Side-chain replacements in a minibinder for ribosome-binding factor A

The target was ribosome-binding factor A from Aquificae: MSIRREKLTKLLKEEIAEILREAHDPRLAMAVITRLDLSKDGKHAKIYFTTIPEGVEKDVEKALNAAEGYIRSLLLRRLSLKFVPHLTFKFDVELKQLEKLWEKL

The starting binder was a helical protein of 94 residues: MSPTQLLVIRSLRVAADGTEYELRRQKRLAEKAAKNPKKTKIMREIAKALAEALELGKNEKWQKKAKKLKEKIKKNPKLSDEEYLKAVEDAVNQ

Computed backbone of the complex, before any changes:
Amino acid sequence: MSIRREKLTKLLKEEIAEILREAHDPRLAMAVITRLDLSKDGKHAKIYFTTIPEGVEKDVEKALNAAEGYIRSLLLRRLSLKFVPHLTFKFDVELKQLEKLWEKL
Amino acid sequence: MSPTQLLVIRSLRVAADGTEYELRRQKRLAEKAAKNPKKTKIMREIAKALAEALELGKNEKWQKKAKKLKEKIKKNPKLSDEEYLKAVEDAVNQ
Repeated sequence: MSIRREKLTKLLKEEIAEILREAHDPRLAMAVITRLDLSKDGKHAKIYFTTIPEGVEKDVEKALNAAEGYIRSLLLRRLSLKFVPHLTFKFDVELKQLEKLWEKL
Repeated sequence: MSPTQLLVIRSLRVAADGTEYELRRQKRLAEKAAKNPKKTKIMREIAKALAEALELGKNEKWQKKAKKLKEKIKKNPKLSDEEYLKAVEDAVNQ
């Protein structure tokens, strides 16, 4: 089954966002997914997020990464995939830095 | 990499593959900057052009153009602010 990398990226972004919204841990529900980068071999996904409210990014990042295995197991079942990449969650510093660039320039 | 180059490259990345949340947020910031009298005229014009680029961001054909433009700008570290403006305006208006 060939799923194009672009389609897989979109599918993963949408389903991860749904999983987080449904999570019992409120720290997961605070996360808003902004970007997902798949590695070339498709074995790793870096998922960028911001938070609502702001200011809880470190706590949310820790909770997201601690939940990696749980999220992967749900992805595997919900999407009926042969394999799901390992997930790493990172606060989207690039997006925050872009906001600061708008203010400074 | 200059602050202006970084601004343009990151805004075009959002235009090329940003989520709906990113597109709306960054478009609002660009529009605010375009109307801010404390910014230079050239920065207001760049902000206006980037806001237009972000407005187009759901169009798949445009997303491919924005990605190509981003890569072209990334390879050209010596552009002036006026050249950044022209590059974005030309791409948006095609």

The site had two parts. A target helix displayed hydrophobic Leu95, Leu98, Leu101 and Trp102 among polar neighbours, with Leu105 just beyond its end, while nearby target strands offered Val32, Ile33, Thr34, Arg35 and Thr50. The binder met this surface with its first three helices and their connecting loops. All structures and binding outcomes here were computed, and none was measured.

1. Changing methionine 43 to leucine was predicted to leave the binder less able to bind the target. Binder Met43 had rested against target Leu105, and the variant could not be placed reliably. A shorter, branched side chain may have fitted that spot less well. The starting design remained the baseline.

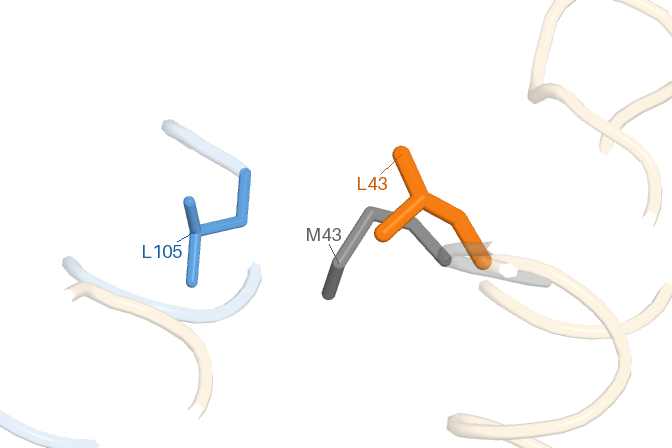
Methionine 43 to leucine, overlaid on the earlier pose, with the old side chain gray, the new one orange and target Leu105 blue. Dashes in these pictures mark polar contacts in a single prediction; the text counts only contacts that most of the models share.

2. With arginine 10 to leucine and leucine 56 to lysine, binding was expected to increase. Binder Leu10 kept arginine's packing against target Glu94 and Leu98 and traded a hydrogen bond to Gln97 for packing, plausibly suiting this partly hydrophobic surface. Binder Leu6, Arg13 and Asp17 gained contacts with target Gln97, Leu95 and Lys13, respectively. Position 56 stayed off the interface, although neither replacement was tested alone. Both entered the baseline.

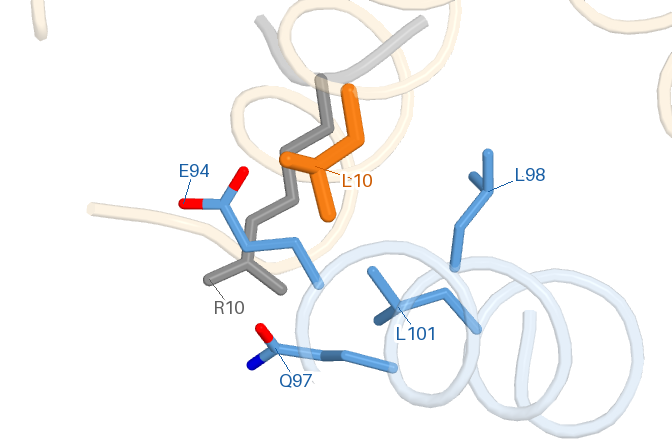
Arginine 10 to leucine beside target Glu94, Gln97, Leu98 and Leu101.

3. After leucine 7 to methionine, leucine 29 to lysine and lysine 58 to asparagine, the modelled interface was about as stable as before. Binder Met7 retained target Leu101, Trp102 and Leu105 but lost Leu98. Binder Lys29 lay against target Glu99 and Trp102, while binder Asn58 made no lasting contact. Long, flexible side chains apparently could stand in for the leucines. The baseline was kept.

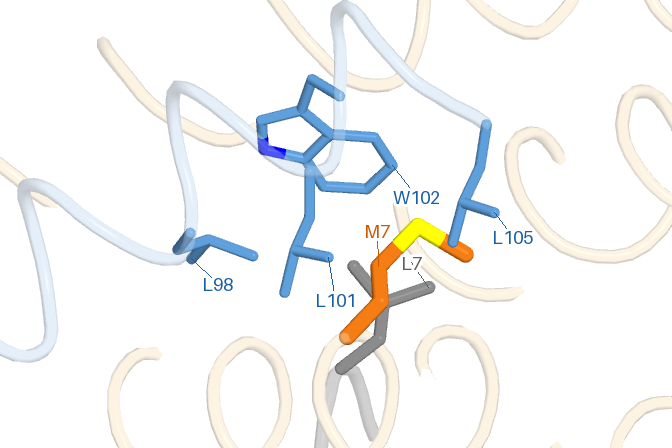
Leucine 7 to methionine among target Leu98, Leu101, Trp102 and Leu105.

4. Leucine 10 to valine, threonine 19 to asparagine and alanine 30 to phenylalanine amounted to a predicted downgrade. Binder Val10 exchanged target Gln97 for Leu95, and binder Asn19 hydrogen-bonded to the backbone of target Ile33. Binder Phe30 touched target Leu98 and Trp102, but binder Gln26 lost its hydrogen bond to that tryptophan, perhaps through crowding by the new ring.

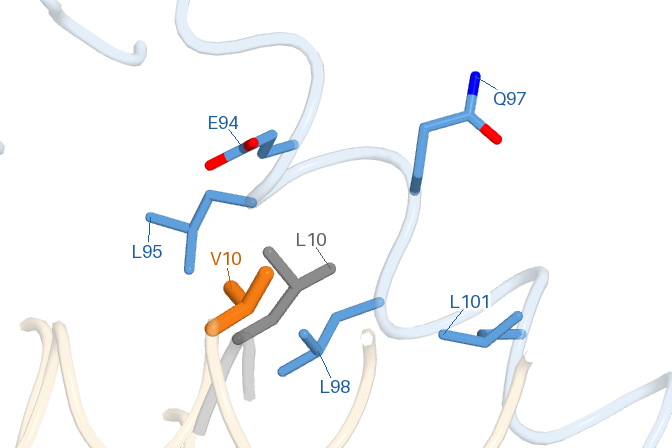
Leucine 10 to valine near target Glu94, Leu95, Gln97 and Leu98.

5. The arginine 25 to tyrosine design showed poorer predicted binding. Binder Arg25 had formed salt bridges with target Glu54 and Glu99, whereas tyrosine only packed against and hydrogen-bonded to Glu99. A neutral ring was probably a poor substitute for a positive charge near two acids.

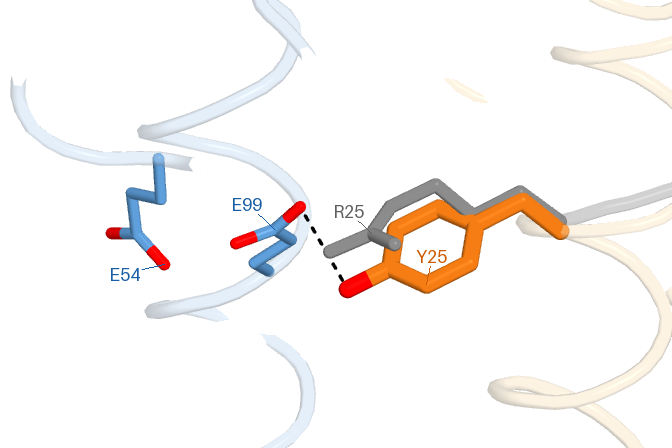
Arginine 25 to tyrosine with target Glu54 and Glu99.

6. Leucine 10 to isoleucine, threonine 19 to serine and leucine 50 to arginine were predicted to leave the binder far less able to bind. No dependable bound arrangement emerged. Binder Leu50 had packed against target Trp102, so a charge in that hydrophobic setting was a plausible cause, though not an isolated one.

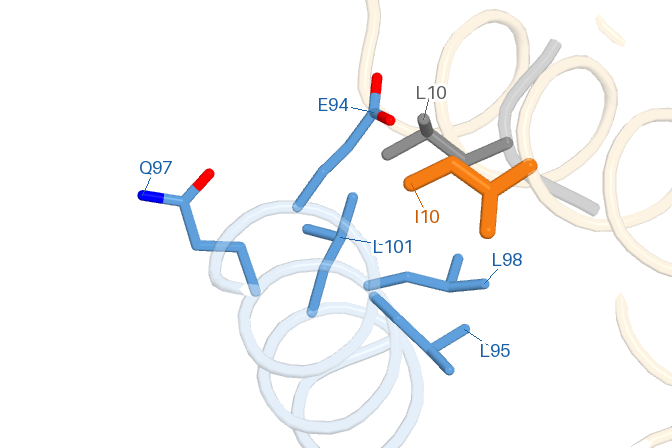
Leucine 10 to isoleucine near target Glu94, Gln97 and Leu98.

7. With leucine 7 to alanine and leucine 29 to glutamate, binding was expected to decrease. Binder Leu7 had nestled among target Leu98, Leu101, Trp102 and Leu105, but alanine only grazed the leucines. Binder Glu29 lost the contact with target Trp102. Both replacements removed hydrophobic packing, which probably explained the decline.

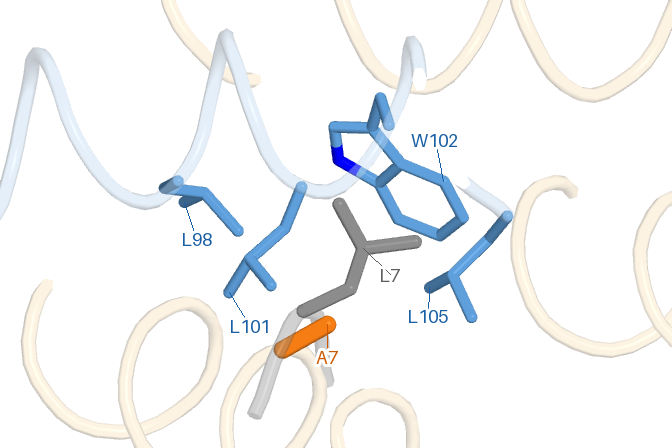
Leucine 7 to alanine facing target Leu98, Leu101, Trp102 and Leu105.

8. After alanine 30 to lysine, the interface was predicted to be far less stable. The methyl group of binder Ala30 had sat against target Trp102, and the variant had no reliable placement. This single replacement suggested little room for a long, charged side chain beside the ring.

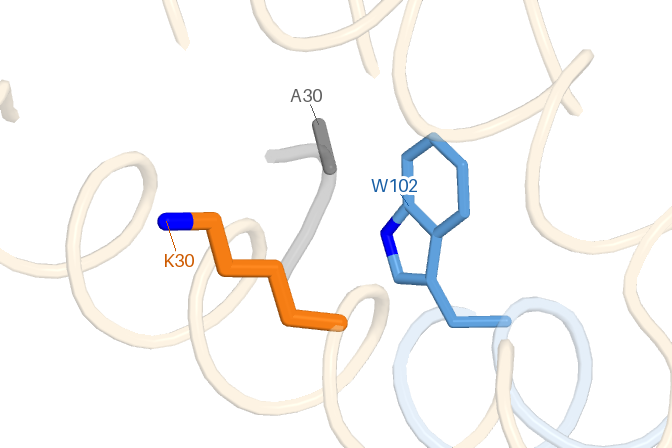
Alanine 30 to lysine, overlaid on the earlier pose beside target Trp102.

9. Leucine 7 to alanine, leucine 10 to tryptophan and arginine 13 to phenylalanine made a large predicted downgrade. The new contacts were too uncertain to read. The design gave up two leucines that had covered target Leu98, along with the salt bridges from binder Arg13 to target Asp92 and Glu94, and any of these losses could have mattered.

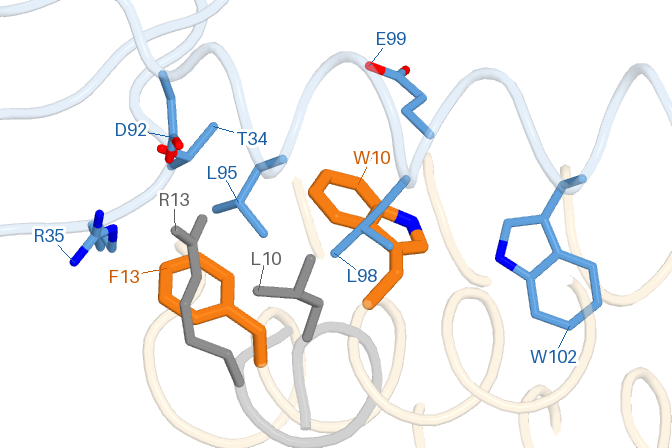
Arginine 13 to phenylalanine and leucine 10 to tryptophan, with target Arg35, Asp92, Leu98 and Trp102.

10. The design with leucine 7 to phenylalanine and arginine 13 to histidine showed much poorer predicted binding. Its position on the target was unresolved. A rigid ring may have fitted badly where binder Leu7 had been, and the shorter, mostly neutral histidine was unlikely to preserve arginine's salt bridges.

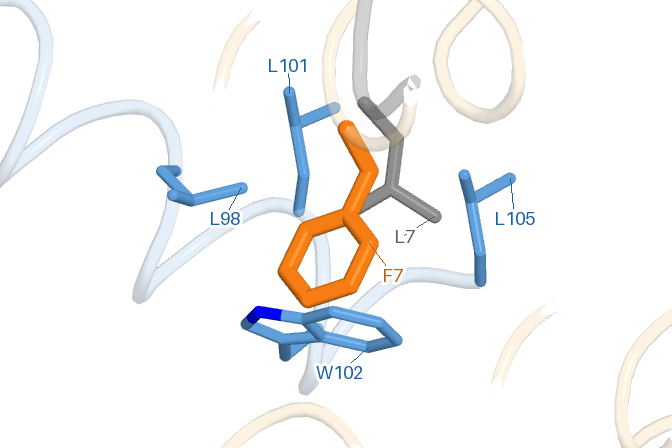
Leucine 7 to phenylalanine, overlaid on the earlier pose among target Leu98, Leu101, Trp102 and Leu105.

11. Serine 11 to threonine was predicted to leave the binder about as able to bind as before. Either side chain only brushed target Leu98 and Trp102, so the extra methyl group seemed to add little. The baseline stood.

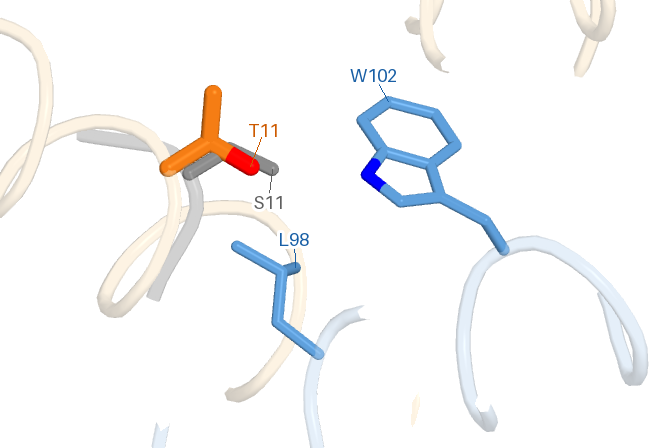
Serine 11 to threonine near target Leu98 and Trp102.

12. With threonine 4 to tyrosine, leucine 10 to proline and glutamine 26 to glutamate, binding was expected to fall sharply. Binder Tyr4 leaned on target Leu105, and binder Glu26 kept the hydrogen bond to target Trp102. However, binder Pro10 touched only target Leu98, and its helix neighbours Leu6 and Leu7 lost contacts. Proline, lacking a backbone hydrogen-bond donor, may have distorted that helix.

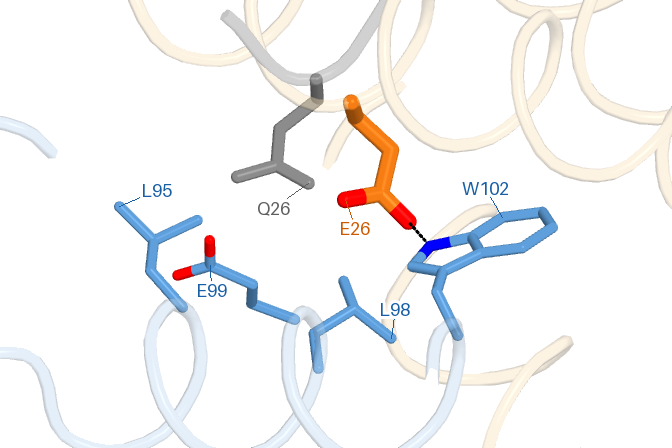
Glutamine 26 to glutamate with target Leu95, Leu98, Glu99 and Trp102.

13. After serine 11 to threonine and methionine 43 to isoleucine, the modelled interface was roughly as stable as the baseline, which was retained. Binder Thr11 remained marginal, and binder Ile43 preserved the packing against target Leu105. Since isoleucine is also short and branched, those features alone could not explain leucine's result in design 1.

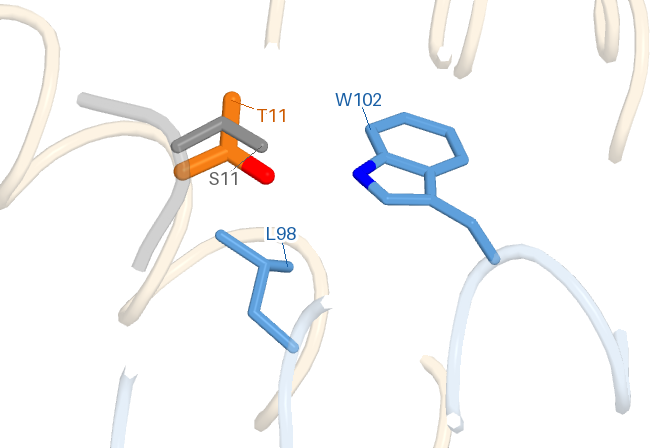
Serine 11 to threonine beside target Leu98 and Trp102.

14. Leucine 10 to phenylalanine and tyrosine 21 to glutamate were a predicted downgrade. Binder Phe10 reached target Leu101, but binder Leu6 lost both that residue and target Gln97. Binder Tyr21 had covered target Val32 and Ile52, whereas glutamate found no stable partner, probably because its charge was ill suited to that nonpolar patch.

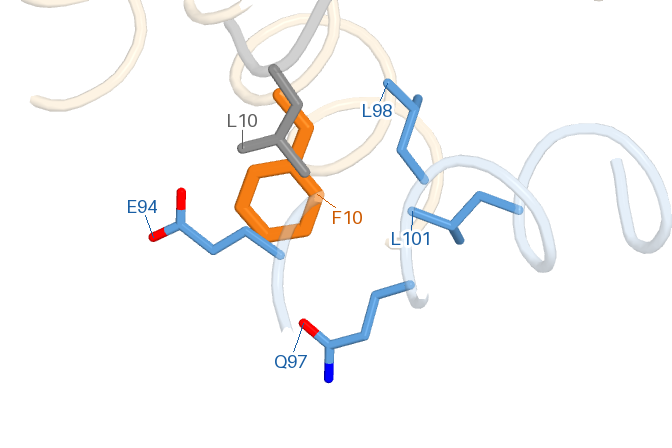
Leucine 10 to phenylalanine against target Glu94, Gln97, Leu98 and Leu101.

15. The threonine 19 to valine design showed better predicted binding. In the binder's loop, Thr19 had only skimmed target Ile33 and Thr34, whereas valine packed against Thr34. Swapping a hydroxyl for a methyl group plausibly improved the fit, despite a lost salt bridge between binder Asp17 and target Lys13. This design became the baseline.

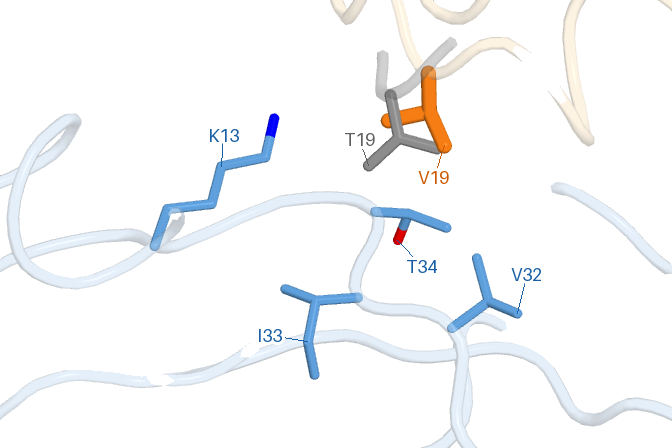
Threonine 19 to valine near target Lys13, Val32, Ile33 and Thr34.

16. Tyrosine 84 to alanine was predicted to leave binding essentially unchanged. Neither side chain engaged the target from this position in the binder's fifth helix, and the replacement was not carried forward.

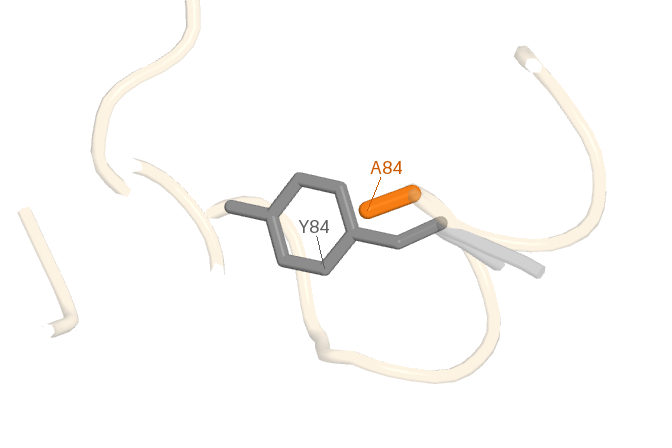
Tyrosine 84 to alanine, with no target residue close enough to draw.

17. With serine 11 to threonine, valine 19 to serine and glutamate 22 to alanine, binding was expected to increase. Binder Ser19 hydrogen-bonded to the backbone of target Ile33 and formed a backbone-to-backbone hydrogen bond with target Thr34. Binder Ala22 gave up glutamate's contacts with target Thr50 and Leu95 to pack against Thr34, and binder Asp17 gained a salt bridge to target Arg35. Binder Thr11 still hardly touched the target. The smaller side chains at 19 and 22 may together have let the loop settle against the strand. All three replacements entered the baseline.

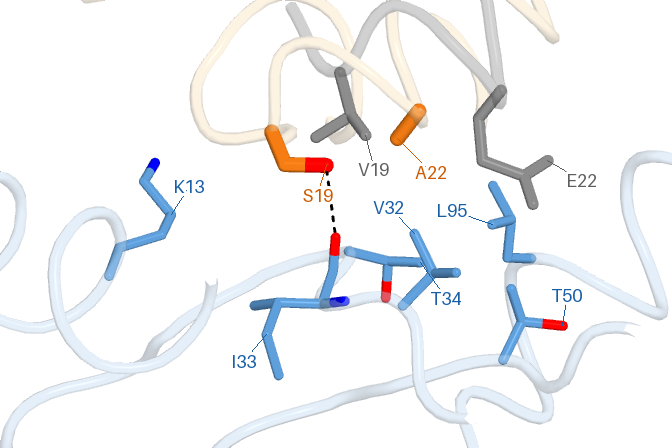
Valine 19 to serine and glutamate 22 to alanine, with target Ile33, Thr34, Thr50 and Leu95.

18. After threonine 11 to asparagine, glycine 18 to tyrosine and leucine 29 to glutamate, the modelled interface was less stable. Binder Asn11 met target Leu98, and binder Tyr18 hydrogen-bonded to target Arg35 and Asp92. In exchange, binder Leu7 lost target Leu98 and binder Asp17 lost target Arg35. Binder Glu29 kept target Trp102 but left Glu99, possibly through charge repulsion. The new contacts apparently did not repay the losses.

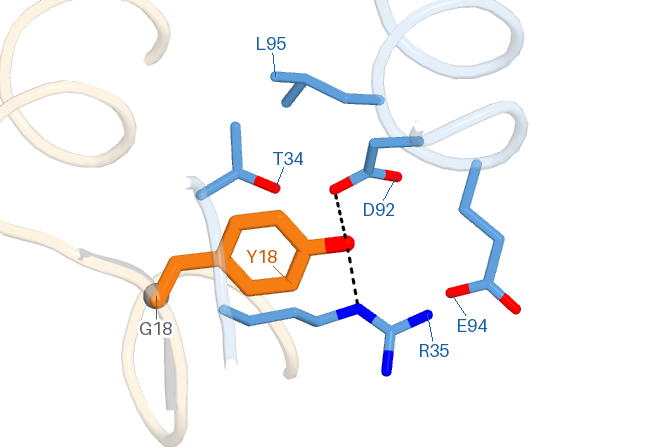
Glycine 18 to tyrosine near target Thr34, Arg35 and Asp92.

Design 17 was the best overall, with a confidently modelled interface and far better predicted binding than the start. It carried arginine 10 to leucine, serine 11 to threonine, threonine 19 to serine, glutamate 22 to alanine and leucine 56 to lysine.

Its sequence was: MSPTQLLVILTLRVAADGSEYALRRQKRLAEKAAKNPKKTKIMREIAKALAEALEKGKNEKWQKKAKKLKEKIKKNPKLSDEEYLKAVEDAVNQ

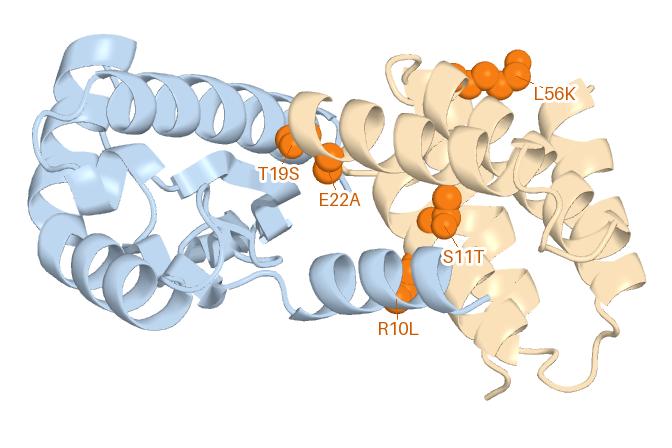
The final complex, with the target pale blue, the binder pale orange and side chains that differ from the start as orange spheres.

The predictions favored a closely fitted hydrophobic face over target Leu98, Leu101, Trp102 and Leu105. The binder supplied it through leucines at 6, 7, 10, 29 and 50, a small alanine at 30, and methionine or isoleucine at 43. Around it, binder Gln26 hydrogen-bonded to target Trp102, binder Arg13 paired with target Asp92 and Glu94, and binder Arg25 with target Glu99. At the target's strands, the favored binder combined small Ser19 and Ala22 with aromatic Tyr21 and acidic Asp17. The clearest things to avoid, each tested alone, were lysine at binder position 30, tyrosine at 25 and leucine at 43. Combined replacements argued more tentatively against alanine or phenylalanine at 7, replacing Leu10 or Arg13, glutamate at 21 or 29, and arginine at 50.